A protein surface that mixes nonpolar side chains with acids and amides poses a problem of balance: a binder has to cover the nonpolar groups while leaving the polar ones either solvated or paired. The site considered here was a largely helical surface of this kind on an ABM domain-containing protein.

Target sequence: MPIARYWVVKTGGNEVTEDMVNVWKENFLDYAMQNGCLRGALVADDERIIAVSMWPDMAALEAVVESDHYSVIGEAVGASWGAGGIDLSEDIEFVCNGDVLAMMVPGGM

Starting minibinder, 65 residues: NLMYEIFLRKYNEAVASALSWHKLYVEAQEKGESEEKIEEIENKLKELYSLVKELRSIVRELAKQ

Modelled complex:
């Protein structure tokens, strides 16, 4: 059963900059895609940022998020976003890992 | 605080090193480098991950002061 992970952070009214997006994409998303992640997105509105990732199963997700390198990525993202006013030690609203019960993909499988 | 600034710099440098060496690790695997070369990179990464953990603890403790 595919797993979707939602990592949700408050913006506190701070701007989400291109640098913040690039640090997340170039560090987390690259690593995740090299290690079994099926797809990912970083989305935002005025109130929050959501990192969405999809995994083939819970074991694949756990192998990444429990790795030493994931912790290092978290520090790099935290430093970049902290410079933008978003403190990952305090501003995480929640993290959710859930079974994908239904999904539709245009034009593909 | 001078001690905080010194250790924060060391911490940030260790994080950057770990990111760079992990890229080398991935590249070595993709190129099919020898098991010996890959093991050398893995050992360096283990050292860096341990260093990052130690420096994180120090920086967090200094930040309380």
């Amino acid at each position: 059963m595919p797993i979707a992970r939602y990592w949700v952070v408050k913006t506190g009214g701070n701007e989400v900059t291109e640098d913040m997006v690039n640090v997340w994409k170039e560090n987390f998303l690259d690593y995740a895609m090299q290690n079994g992640c099926l797809r990912g997105a970083l989305v935002a509105d005025d109130e929050r940022i959501i990192a969405v990732s999809m995994w083939p199963d819970m074991a694949a997700l756990e192998a990444v998020v429990e790795s030493d390198h994931y912790s290092v990525i978290g520090e790099a993202v935290g430093a970049s976003w902290g410079a933008g006013g978003i403190d990952l030690s305090e501003d995480i609203e929640f993290v959710c890992n859930g079974d994908v019960l239904a999904m539709m993909v245009p034009g593909g499988m | 605080n001078l001690m905080y600034e010194i250790f924060l710099r060391k911490y940030n440098e260790a994080v950057a090193s770990a990111l760079s060496w992990h890229k080398l690790y991935v590249e070595a695997q993709e190129k099919g480098e020898s098991e010996e070369k890959i093991e050398e990179i893995e050992n360096k990464l283990k050292e860096l991950y341990s260093l990052v953990k130690e420096l994180r603890s120090i920086v967090r403790e200094l930040a309380k002061q």

All structures and effects described below came from computational prediction of the interface, and none was confirmed by experiment. Each design made one swap in the binder that was the running best at the time, initially the starting sequence.

## Design 1: position 49

Y to K at position 49 was predicted to bind more weakly than the running best. The swap replaced an aromatic ring on binder helix 2 with a flexible, positively charged chain. Neither this design nor the starting one could be placed reliably on the target, so no contact explained the loss.

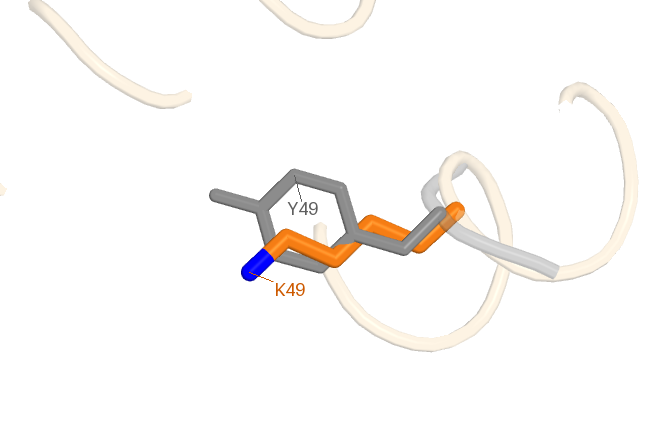
Y to K at position 49, with the old binder laid onto the new pose, the old side chain gray and the new one orange; target residues, blue in the close-ups, were too distant to be drawn here. Each close-up shows one of several predicted models, with close polar atoms joined by dashes; some don't hold up in repeat predictions, and the text doesn't count them.

## Design 2: position 19

Predicted affinity after L to K at position 19 stood below that of the running best. A nonpolar side chain on helix 1 became a charged one, which is generally costly to bury. With the pose uncertain both before and after, that explanation remained tentative.

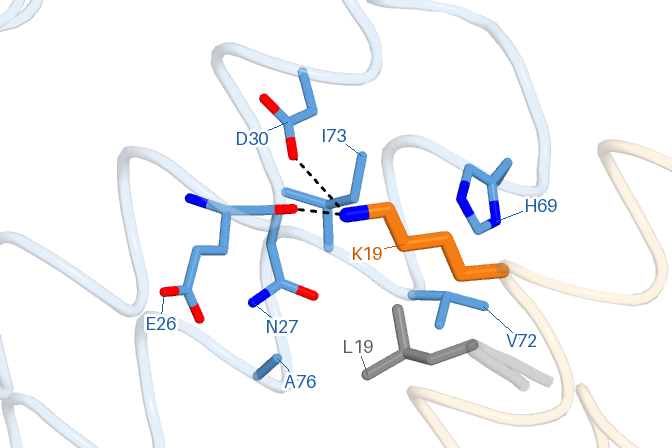
L to K at position 19, with target residues including N27, D30, H69 and V72.

## Design 3: position 19

After L to W at position 19, the binder was expected to bind more loosely. Tryptophan kept the position hydrophobic but added a broad, rigid ring system. The binding mode stayed unresolved, leaving no contacts to interpret, and leucine was retained.

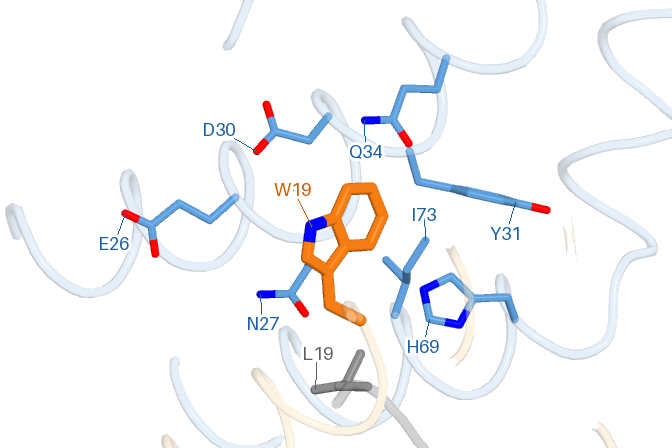
L to W at position 19, with target residues including N27, Y31, H69 and I73.

## Design 4: position 53

The computed reading for K to V at position 53 was a probable loss in affinity. Neither version settled into a dependable pose. The swap removed a positive charge from helix 2 and introduced a β-branched residue less suited to helices, and either change could have contributed.

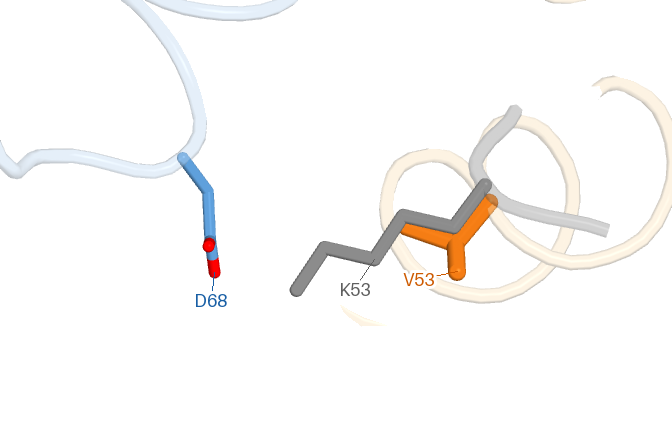
K to V at position 53, with target D68.

## Design 5: position 49

Once Y to H at position 49 was in the sequence, predicted affinity was lower. Histidine preserved a ring, though a smaller and more polar one, and the placement of the binder remained uncertain. Together with the lysine result, this suggested a preference for the larger ring of tyrosine. The starting sequence was still the running best.

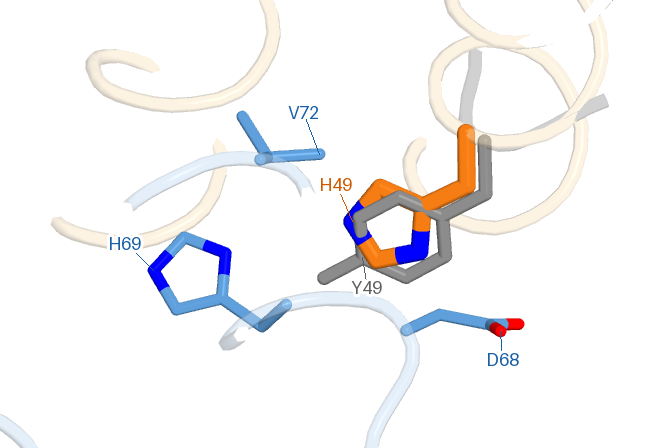
Y to H at position 49, with target D68, H69 and V72.

## Design 6: position 22

H to Y at position 22 was predicted to bind more strongly than the running best. Whereas the H22 binder had no well-defined position on the target, the new one did: Y22, on helix 1, rested against target Y31 and H69 and formed a hydrogen bond with target Q34. The longer side chain plausibly suited this patch by offering a ring to the aromatic residues and a hydroxyl to the nearby amide. The swap was carried forward.

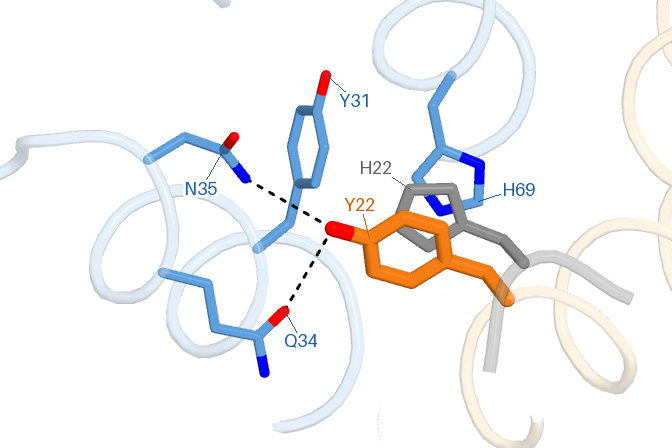
H to Y at position 22, with target Y31, Q34, N35 and H69.

## Design 7: position 14

Modelled affinity after A to V at position 14 stood about level with that of the running best. Neither residue made a persistent contact with the target from this helix 1 position, so the added nonpolar bulk presumably had nothing to engage. Alanine was kept.

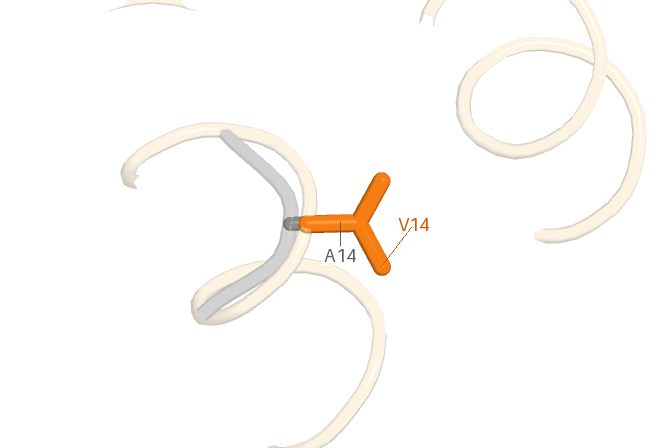
A to V at position 14, with no target residue near enough to be drawn.

## Design 8: position 22

After Y to S at position 22, the binder was expected to bind far more loosely. Tyrosine had lain against target Y31 and H69 while hydrogen bonding to Q34, and with serine the complex lost its defined arrangement. A hydroxyl alone appeared insufficient without the reach and packing surface of the ring.

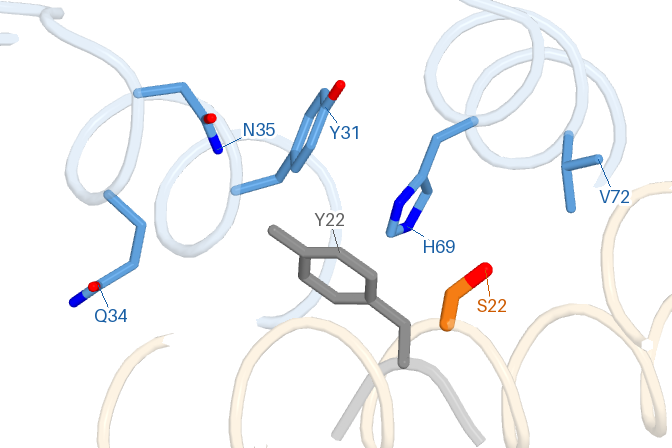
Y to S at position 22, with target Y31, Q34, N35, H69 and V72.

## Design 9: position 19

The computed reading for L to Y at position 19 was a large loss in affinity. In the running best, L19 made a nonpolar contact with target V72, whereas the tyrosine design could not be positioned reliably. As with tryptophan earlier, a rigid aromatic group may have been a poor substitute for the compact, branched shape of leucine.

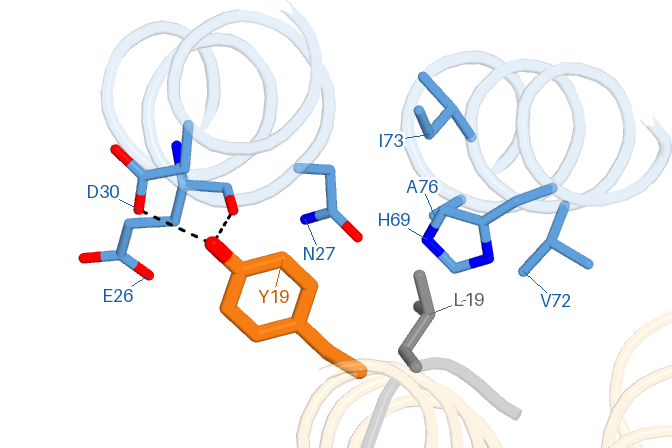
L to Y at position 19, with target residues including H69, V72, I73 and A76.

## Design 10: position 22

Once Y to T at position 22 was in the sequence, predicted affinity was much lower. The tyrosine contacts with target Y31, H69 and Q34 gave way to an unresolved binding mode. Histidine, serine and threonine can all form hydrogen bonds, so their shared shortcoming was probably the lack of a long side chain with a broad ring.

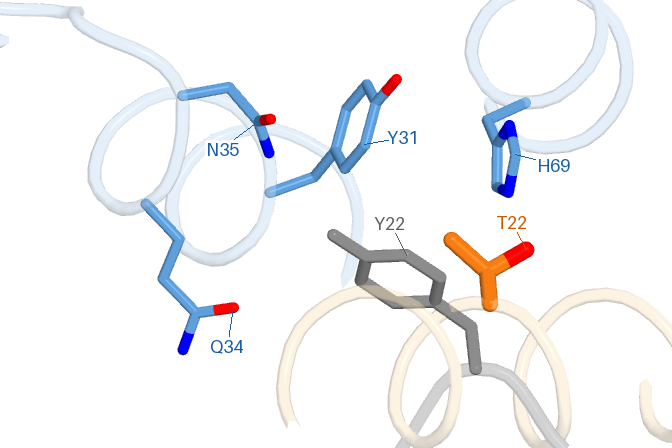
Y to T at position 22, with target Y31, Q34, N35 and H69.

## Design 11: position 19

L to T at position 19 was predicted to bind far more weakly than the running best. Leucine had leaned on target V72, and the shorter, more polar threonine yielded no trustworthy pose. Charged, aromatic and small polar replacements had all scored below leucine, which suggested that the position called for a medium-sized aliphatic side chain.

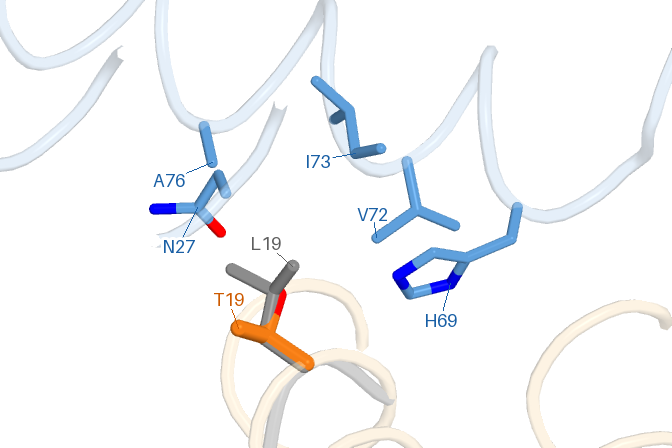
L to T at position 19, with target N27, H69, V72, I73 and A76.

## Design 12: position 52

Predicted affinity after V to F at position 52 stood far above that of the running best. From helix 2, valine had reached only target V72; phenylalanine kept that contact and extended over target S71 and E75. A hydrogen bond between binder R56 and target S71 disappeared, but broader coverage of the target helix apparently outweighed it. This design, carrying Y22 and F52, became the running best.

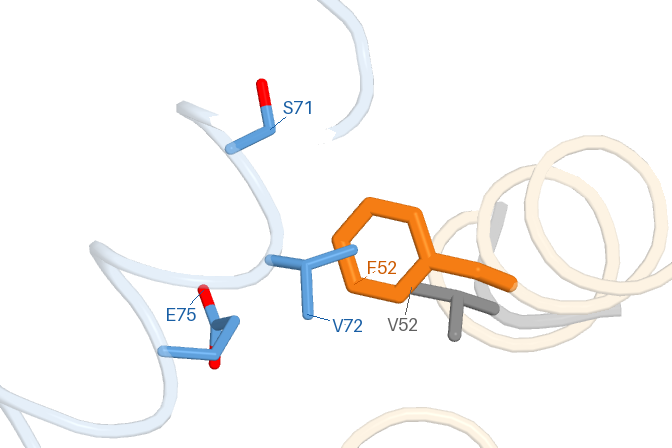
V to F at position 52, with target S71, V72 and E75.

## Design 13: position 49

After Y to Q at position 49, the binder was expected to bind much more loosely. Y49 had spanned target D68, H69 and V72 and hydrogen bonded to H69, whereas the glutamine design had no dependable placement. Glutamine, like lysine and histidine before it, offered polar groups but presumably could not match the combined packing and hydrogen bonding of a phenol ring.

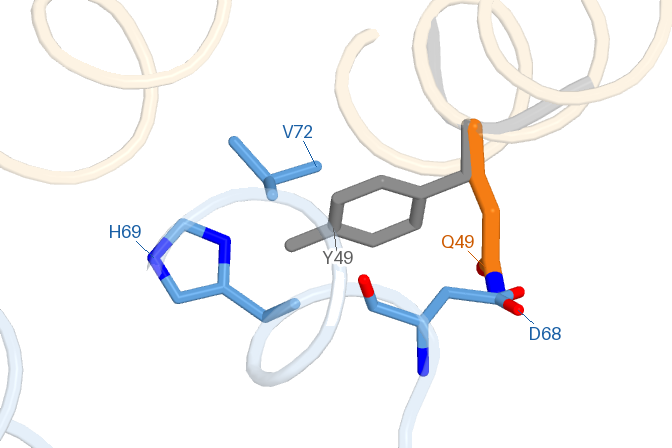
Y to Q at position 49, with the variant laid onto the earlier design's pose beside target D68, H69 and V72.

## Design 14: position 18

The computed reading for A to M at position 18 was a large loss in affinity. The alanine, on helix 1, had sat against target V72, and with methionine the pose became uncertain. Because a methyl group already reached the target, a longer chain probably crowded the interface.

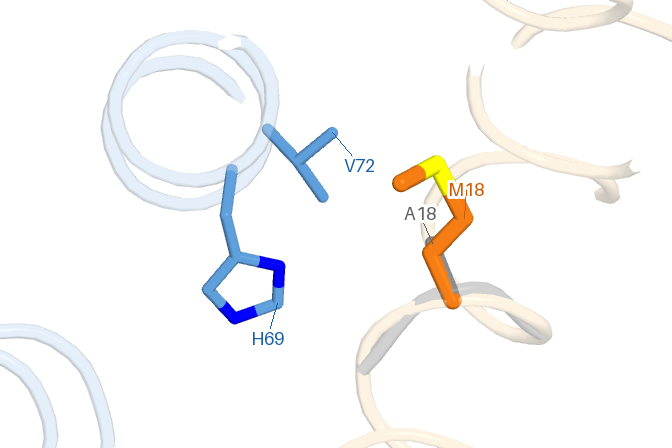
A to M at position 18, with target H69 and V72.

## Design 15: position 11

Once Y to F at position 11 was in the sequence, predicted affinity was higher. Y11, on helix 1, had both lain against target E75 and hydrogen bonded to it. F11 kept the packing without the hydrogen bond, and binder R60 gained a salt bridge with E75. Removing the hydroxyl may have freed the carboxylate for a charged partner. The swap joined Y22 and F52 in the running best.

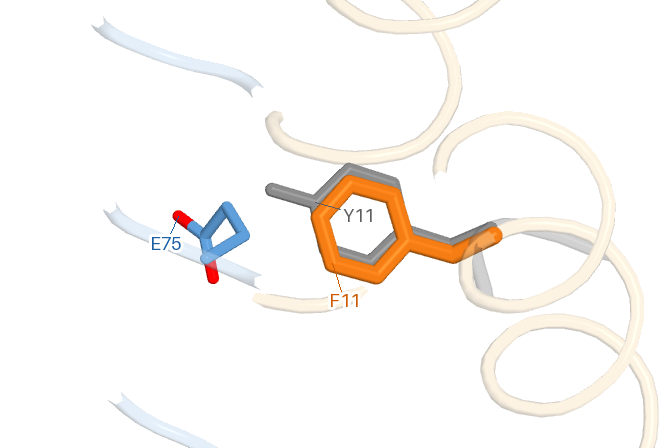
Y to F at position 11, with target E75.

## Design 16: position 56

R to N at position 56 was predicted to bind far more weakly than the running best. R56, on helix 2, had only grazed target S71 and E75, yet the asparagine design could not be placed with confidence. Such light contacts did not explain the size of the effect. Loss of positive charge near an acidic surface and the low helix propensity of asparagine were both possible causes.

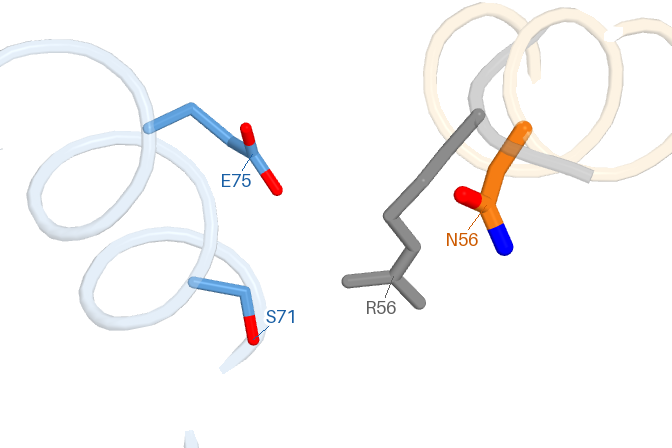
R to N at position 56, with the variant laid onto the earlier design's pose beside target S71 and E75.

## Design 17: position 15

Modelled affinity after V to A at position 15 stood below that of the running best. Valine had fitted against target V72 from helix 1, whereas alanine scarcely reached it, and the salt bridge from binder R60 to target E75 was also lost. The smaller side chain probably loosened the packing around V72, and valine was retained.

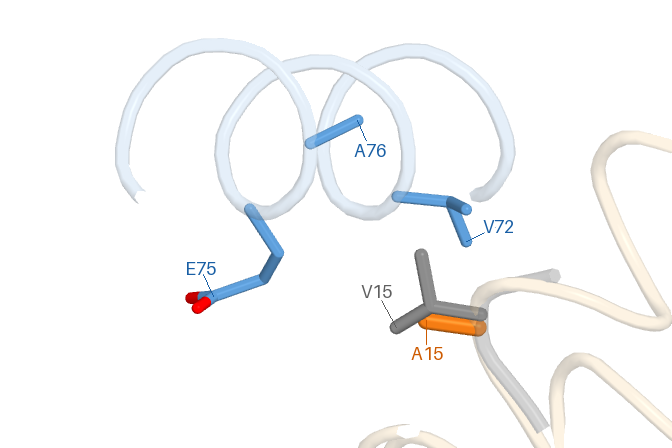
V to A at position 15, with target V72, E75 and A76.

## The resulting binder and its interface

The best design overall was design 15, which combined H to Y at position 22, V to F at position 52 and Y to F at position 11. It was predicted to bind far more strongly than the starting binder, through a confidently modelled interface.

Final sequence: NLMYEIFLRKFNEAVASALSWYKLYVEAQEKGESEEKIEEIENKLKELYSLFKELRSIVRELAKQ

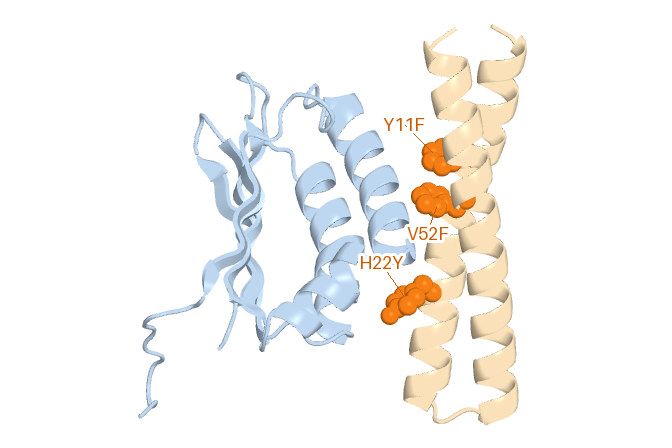
The whole final complex, with the target pale blue, the binder pale orange and the side chains that differ from the start as orange spheres.

The predictions favored a binder that enclosed target V72 with closely fitted side chains: aliphatic V15 and L19 and a small A18 from helix 1, and aromatic Y49 and F52 from helix 2. Tyrosine was preferred at positions 22 and 49, where it supplied both packing and a hydrogen bond. Y49 bonded to target H69, while Y22 lay against target Y31 and H69 and, in the final model, bonded to N35 in place of Q34, which was contacted by binder V26. Phenylalanine was preferred at positions 11 and 52, alongside target E75. The target's acids were met by positive charges, with binder K53 paired to D68 and binder R60 to E75, and arginine was also favored over asparagine at position 56.

The predictions argued against shortening or replacing the tyrosine rings at positions 22 and 49, enlarging A18, trimming V15, putting charged, polar or aromatic residues at position 19, and giving up the basic residues at positions 53 and 56. Extra bulk at position 14, which made no steady contact with the target, brought no predicted benefit.